# Fitting a nanobody to a Lolium exonuclease domain

A phenylalanine on one of the target's strands lies against the nanobody's CDR2 loop, in a site that also holds aliphatic and acidic side chains. The target is a 3'-5' exonuclease domain-containing protein from Lolium, possibly just one domain of it.

Target sequence: MEHLARNPAPLTQVYHLMAEGMSFKVMVALRARRVEKWIKCVKRDYLENAPIKCVGLDCEFTNPREGDQRAAILQLSAVSENLVFQICRADEVPQALKEFLQDGSIRFCGAAIGKDVEKLSPYDIHITSAYDLQ

Starting nanobody: QVQLVESGGGLVQAGGSLRLSCAASGSTDYIFAMGWYRQAPGKQREVVATSLSTGNTNYADSVKGRFTISRDNDKNTVDLQMNNLKPEDTADYYCRAFSLGPSGGVKSYWGQGTQVTVSS

This is the structural model for those sequences.
């Protein structure tokens, strides 16, 4: 009972945080292909036609005792679609993600986002339009 | 392992306000979402509001405009400001947190609940 992770971690999970088929979804992804699909769907369904393109961003960081600190988890939120990408454990960081975050027409918003941007740079990720909501 | 402690419940007259608070403690797991659920007597537990670590929020239709969820990522706390309370809001209110563990698995945790009673 003390080991909550006896089963292998799922590669991709979708969680509905509002009941009864609500579209407030969280995709927990480990693989780059899932991240690429998420980006494609979000751009098509929510961002392409938006007058102001806004995506929420948050990171969790690796343990500094285990080497140089970097983002361990990247979370992105667009309307009712949410991604939790396990970036430090991923098979690769997809080029589509790098291009998405570098797209200057998209505002990436978060609390204390400067630290998140800093800890994403080890993955060669550079965010063009980051806005601190503090 | 994450533990959740709710506070702020009580008795209030209709039209009044309460603020619920929930604090997560324990493990170094990443808590990517926190939320409030409620269960009225004889009814199924339902979601009230959810807040993601990105700041994204969502509300049940029955509470929109009256309830406000807020989250402090640094403290791993989530609050629910409840205004213009109605007798229909009477329920046990539960905090829930979703975390990503060291093995990459998703876990969720529930608090013990706090009772809210709205008298007419």

All structures and effects on binding here are computed predictions, not measurements. Numbering runs sequentially along each chain, with no antibody scheme. Target residues are marked as such, and all others are the nanobody's. Each design is built from and compared with the baseline, the best design so far.

## 1. F32->S + A33->L

Does F32->S + A33->L leave the target bound more firmly? No, far less firmly, the prediction says. In CDR1, F32 rests on target V26 and V84, while A33 grazes target L17. The variant cannot be placed reliably. Losing the ring's hydrophobic contact is a plausible cause, but the bulkier leucine could also contribute.

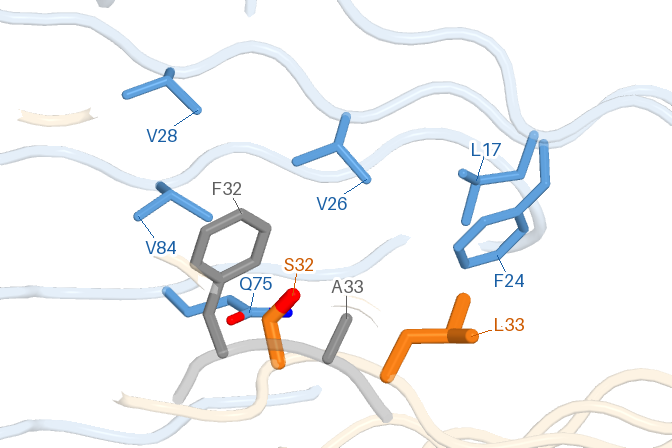
F32->S + A33->L near target L17, V26 and V84, with old side chains gray, new ones orange and target residues blue. Throughout, dashed lines are the polar contacts of just the one model drawn; the text counts only contacts that most of the models share.

## 2. L100->I

Does L100->I strengthen, weaken or preserve binding? It strengthens it, by this estimate. This CDR3 position keeps its contact with target I73 and trades target Q86 for V84. Isoleucine branches closer to the backbone, which may suit this aliphatic patch. The design becomes the baseline.

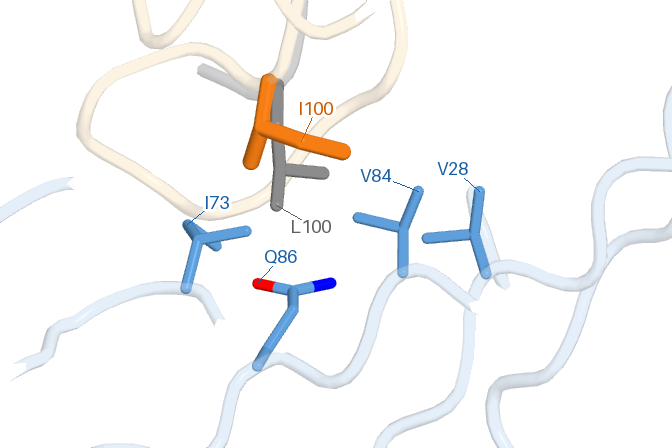
L100->I beside target I73, V84 and Q86.

## 3. N58->L

How does N58->L change binding? It leaves predicted binding about as is. N58 in CDR2 touches target M22 and F24, and leucine adds target A19 and S23. Elsewhere, A60 and D61 reach target E20, with D61 making a backbone hydrogen bond but bringing like charges together. The extra contact yields no clear gain, so the baseline stays.

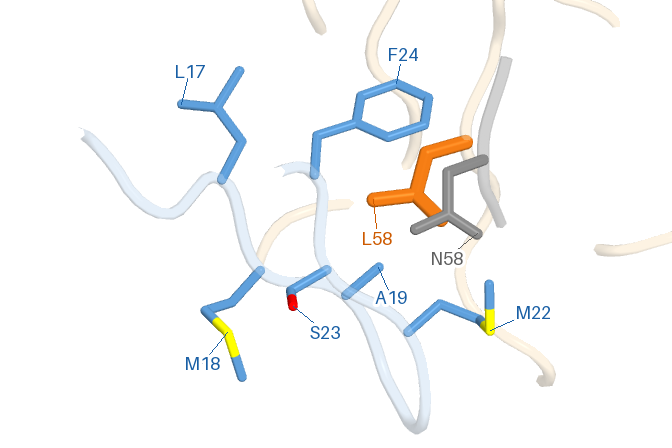
N58->L with target A19, M22, S23 and F24.

## 4. Y30->F + T57->S

Is Y30->F + T57->S likely to make the nanobody stickier? No, it is predicted to be less sticky. Without its hydroxyl, the CDR1 ring still meets target E60 and I73, and exchanges target A72 for Q75. Position 57 only skims target F24 either way. These small changes do not explain the loss or show which substitution causes it.

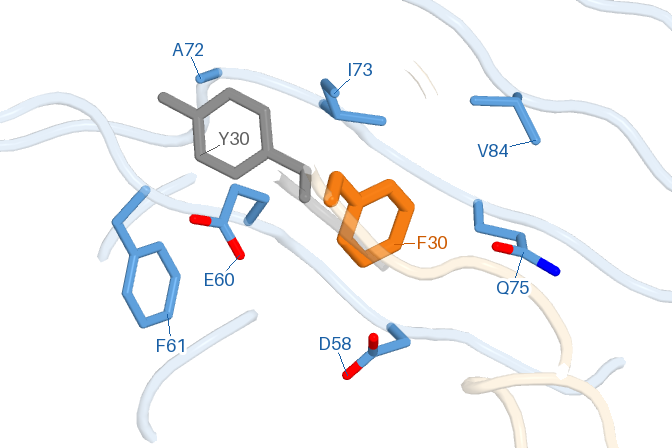
Y30->F among target E60, A72, I73 and Q75.

## 5. N58->D

Will the target be bound less tightly after N58->D? No, about equally tightly, as modelled. Aspartate is close to asparagine in shape and lies against the same target M22 and F24, so a negative charge seems tolerated here. V106 also picks up target Q13. The baseline is unchanged.

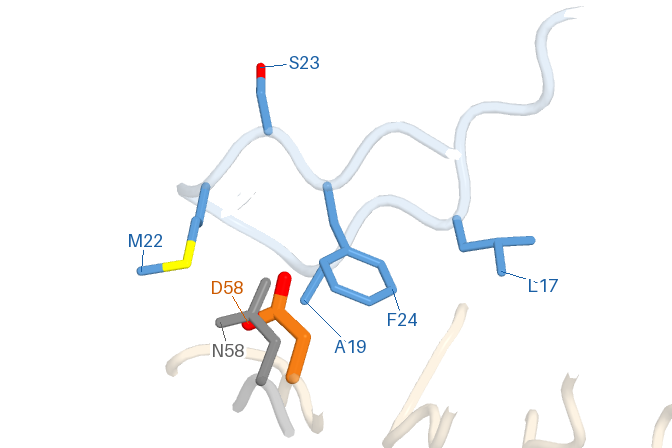
N58->D next to target M22 and F24.

## 6. S103->W

Is the S103->W variant a weaker or stronger partner? Weaker, the prediction suggests. Both versions of this CDR3 residue hydrogen-bond to target R89 through the backbone, and the large indole gains nothing. The contacts leave the decline unexplained.

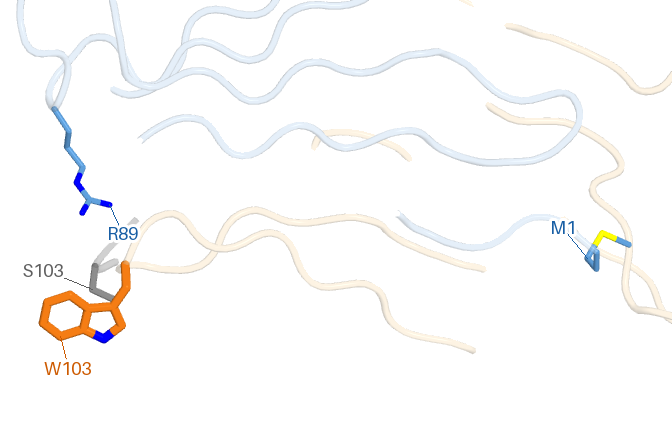
S103->W with target M1 and R89.

## 7. S53->R + N58->L

Is the target held more firmly with S53->R + N58->L? Yes, more firmly, as computed. S53 in CDR2 hydrogen-bonds to target D58 and Q75, whereas the long, positive arginine forms salt bridges with target D58 and E60. L58 stays on target M22 and F24, and the P102 backbone gains a hydrogen bond to target R89.

Since N58->L alone changes little, arginine is the likelier source of the gain. Both substitutions enter the baseline.

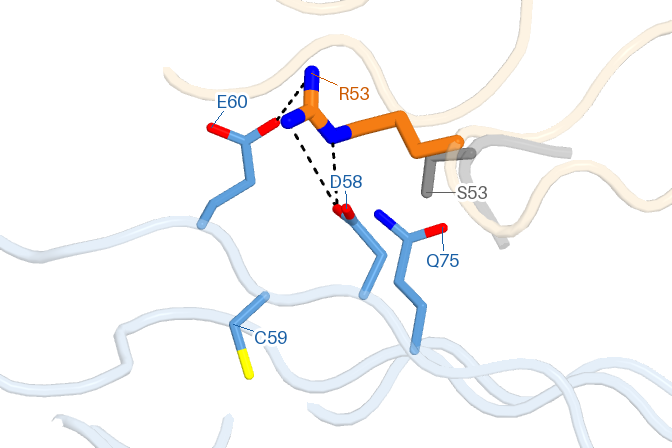
S53->R beside target D58, E60 and Q75.

## 8. T54->N + S103->D

Would T54->N + S103->D strengthen, weaken or preserve binding? It weakens it greatly, by this estimate. T54 in CDR2 nestles against target G56, L57, Q75 and S77. Asparagine keeps the hydrogen bond to target S77 but leaves target G56 for D58. New backbone bonds form to target Q75, while R96 loses its salt bridge with target E2.

D103 retains the backbone bond to target R89. A poorer fit at position 54 is plausible, though neither substitution is tested alone.

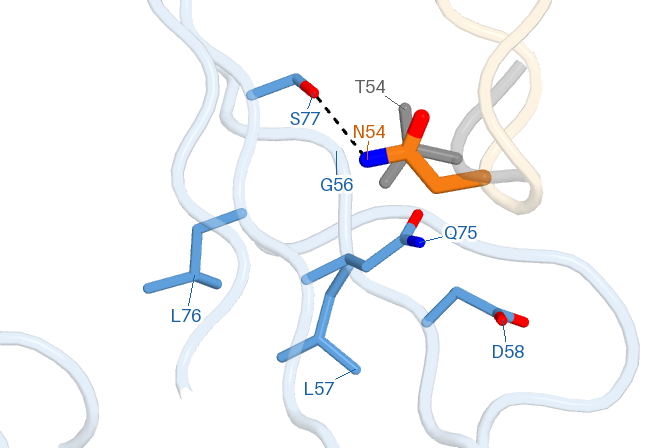
T54->N among target G56, L57, D58, Q75 and S77.

## 9. R53->S + T54->S

What does R53->S + T54->S do to binding? It erodes predicted binding. Position 53 gives up its salt bridges with target D58 and E60 for hydrogen bonds to target D58 and Q75. S54, lacking threonine's methyl, still hydrogen-bonds to target S77 but sits less snugly against it. Elsewhere, N73 gains a bond to target D58, and Y30 loses one to the target F61 backbone. Either substitution could be responsible.

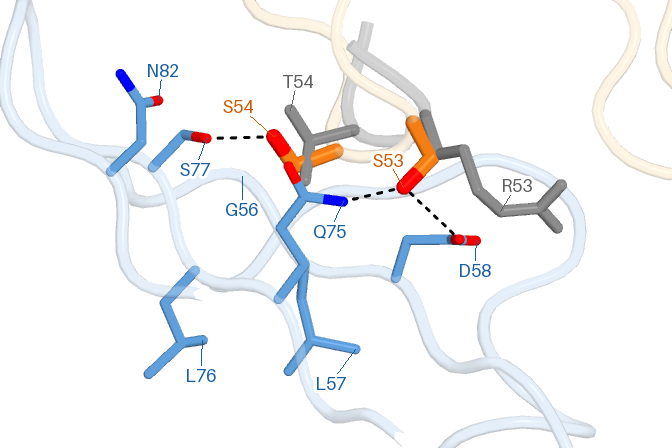
R53->S + T54->S with target G56, D58, Q75 and S77.

## 10. Y30->V + F32->L

Should Y30->V + F32->L make the nanobody stickier? No, it is expected to be far less sticky. Y30 lies on target E60, A72 and I73 and bonds to the target F61 backbone, while F32 covers target V26 and V84. No dependable placement emerges for the variant. The smaller side chains probably cannot replace one or both rings.

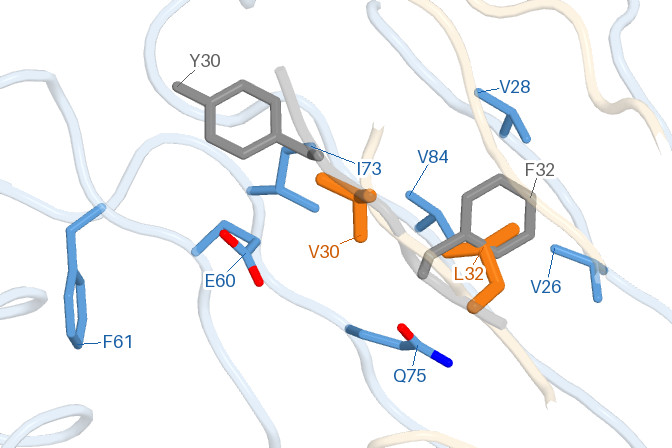
Y30->V + F32->L near target V26, E60, I73 and V84.

## 11. R53->P

Will R53->P loosen the hold on the target? No, the modelled hold is about equally tight. Proline forfeits the salt bridges with target D58 and E60 and sits against target D58 and Q75, while T54 gains target L76. Positive charge is apparently dispensable here, perhaps because proline's packing or rigidity compensates. The baseline keeps arginine.

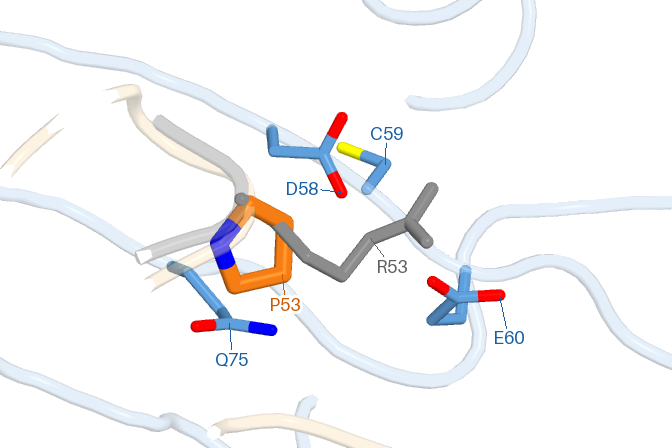
R53->P beside target D58, E60 and Q75.

## 12. R96->L + I100->H

Does R96->L + I100->H give a weaker or stronger partner? A much weaker one, by prediction. In CDR3, R96 forms a salt bridge with target E2, and I100 touches target I73 and Q86 in this baseline. Leucine cannot pair with an acid, and histidine puts a polar ring in an aliphatic residue's place. Either could matter, but the variant's position is too uncertain to tell.

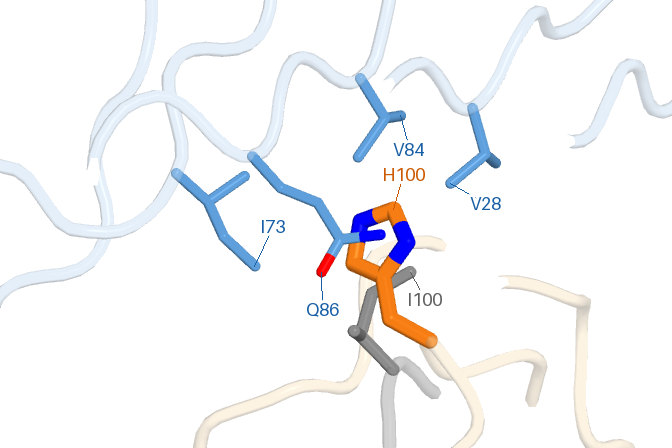
I100->H, laid onto the earlier design's pose, with target I73, V84 and Q86.

## 13. I100->L

Does I100->L leave the target more firmly bound than the baseline does? No, far less firmly, as computed. Leucine keeps target I73 and Q86 and even adds target V84. However, Y30 loses its hydrogen bond to the target F61 backbone, and S103 loses its bond to target R89. As in design 2, isoleucine is preferred, perhaps because its shape helps seat the surrounding loops.

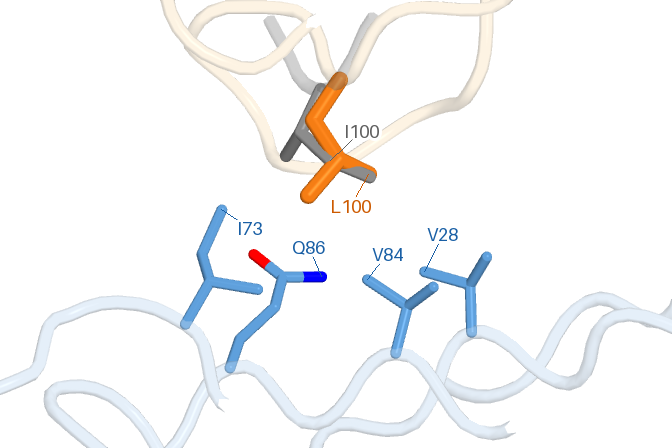
I100->L beside target V28, I73, V84 and Q86.

## 14. N56->V + V106->K

Is binding strengthened, weakened or preserved by N56->V + V106->K? Roughly preserved, by this estimate. In CDR2, V56 keeps target S77 but loses target F24 and the hydrogen bonds to target V79 and N82. In CDR3, K106 keeps target V28 but loses target Y15 and a backbone bond to target Q13.

The nanobody shifts, and Y30 bonds to target D58 and Q75 instead of F61, possibly offsetting those losses. Neither substitution is kept.

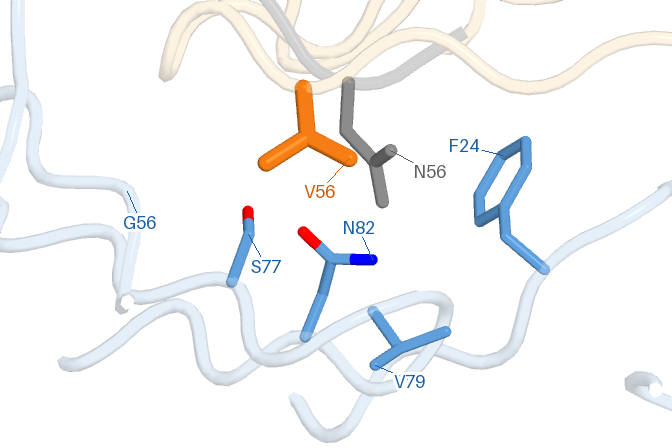
N56->V with target F24, S77, V79 and N82.

## 15. L52->F + G105->A

How does L52->F + G105->A affect binding? It boosts predicted binding. In CDR2, F52 retains target F24 and N82 and lets go of target V26. Position 105 only brushes target Q13, before and after. The nanobody resettles, with Y30 bonding to target D58 and Q75 instead of F61, and R53 easing off target E60.

An aromatic partner may suit target F24, or alanine may steady CDR3, but their effects cannot be separated. Both join the baseline.

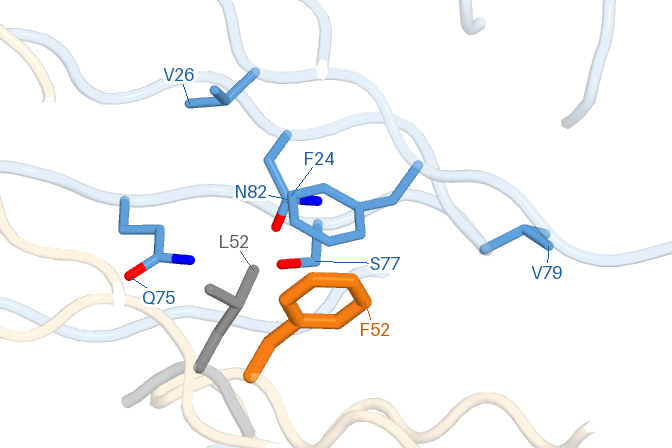
L52->F near target F24, V26 and N82.

## 16. L58->R

Is L58->R likely to make the nanobody stickier? No, much less sticky, the prediction says. Leucine now lies against target M22 and S80, and arginine replaces that packing with a hydrogen bond to the target S23 backbone. Y30's packing and F32's backbone bond at target Q75 also disappear. Since asparagine, aspartate and leucine are all tolerated earlier, arginine's length or positive charge may be the problem.

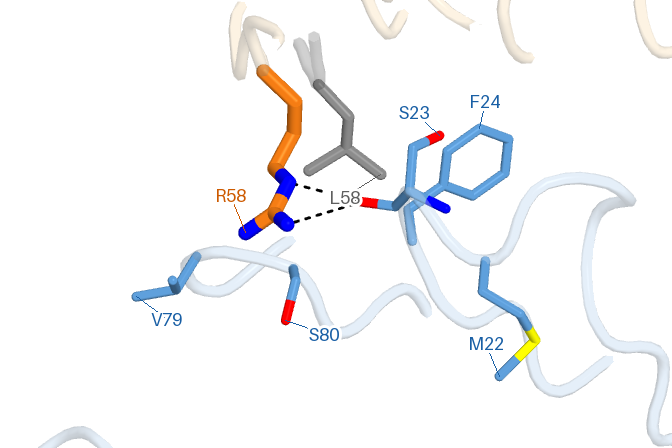
L58->R with target M22, S23 and S80.

## 17. Y30->N

Will the target be bound less tightly after Y30->N? Yes, far less tightly, as modelled. Tyrosine hydrogen-bonds to target D58 and Q75 and rests on target E60, I73 and Q75. Asparagine scarcely reaches target I73. R53 regains a salt bridge with target E60, but F32 loses its bond to target Q75 and T50 leaves target F24. A short polar side chain seems unable to replace the ring's reach and surface.

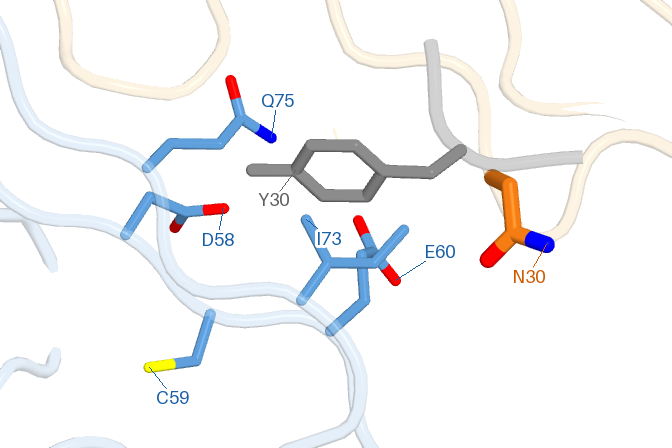
Y30->N among target D58, E60, I73 and Q75.

## What this target wants

Design 15 is the best overall and is predicted to bind far better than the start, with a confidently modelled interface. It carries L52->F + S53->R + N58->L + L100->I + G105->A.

Final nanobody: QVQLVESGGGLVQAGGSLRLSCAASGSTDYIFAMGWYRQAPGKQREVVATSFRTGNTLYADSVKGRFTISRDNDKNTVDLQMNNLKPEDTADYYCRAFSIGPSGAVKSYWGQGTQVTVSS

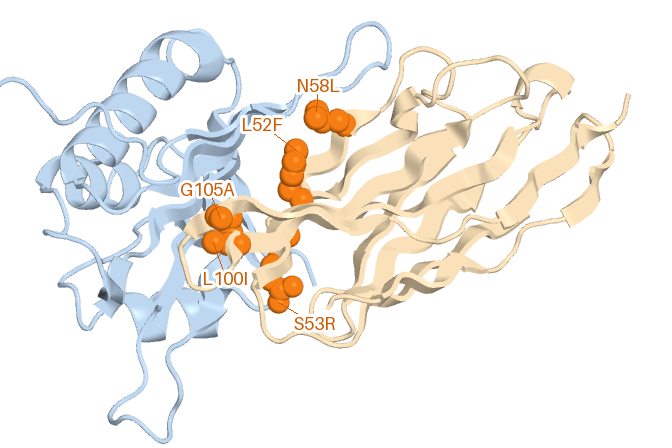
The whole final complex, with the target pale blue, the nanobody pale orange and side chains that differ from the start as orange spheres.

In CDR1, the predictions favor aromatic rings: tyrosine at 30, reaching target D58 and Q75, and probably phenylalanine at 32, over target V26 and V84. In CDR3, they favor isoleucine over leucine at 100, which ends up against target V28 and V84.

In CDR2, they favor arginine or proline at 53, facing target D58. They also lean toward phenylalanine at 52, against target F24, and threonine at 54, bonded to target S77. Those preferences, like alanine at 105, rest on paired substitutions. Position 58 accepts a medium-sized side chain, polar or hydrophobic.

The predictions argue against shrinking the CDR1 rings, against arginine at 58 and against tryptophan at 103. Across the site, they appear to reward a well-fitting shape more than added contacts alone.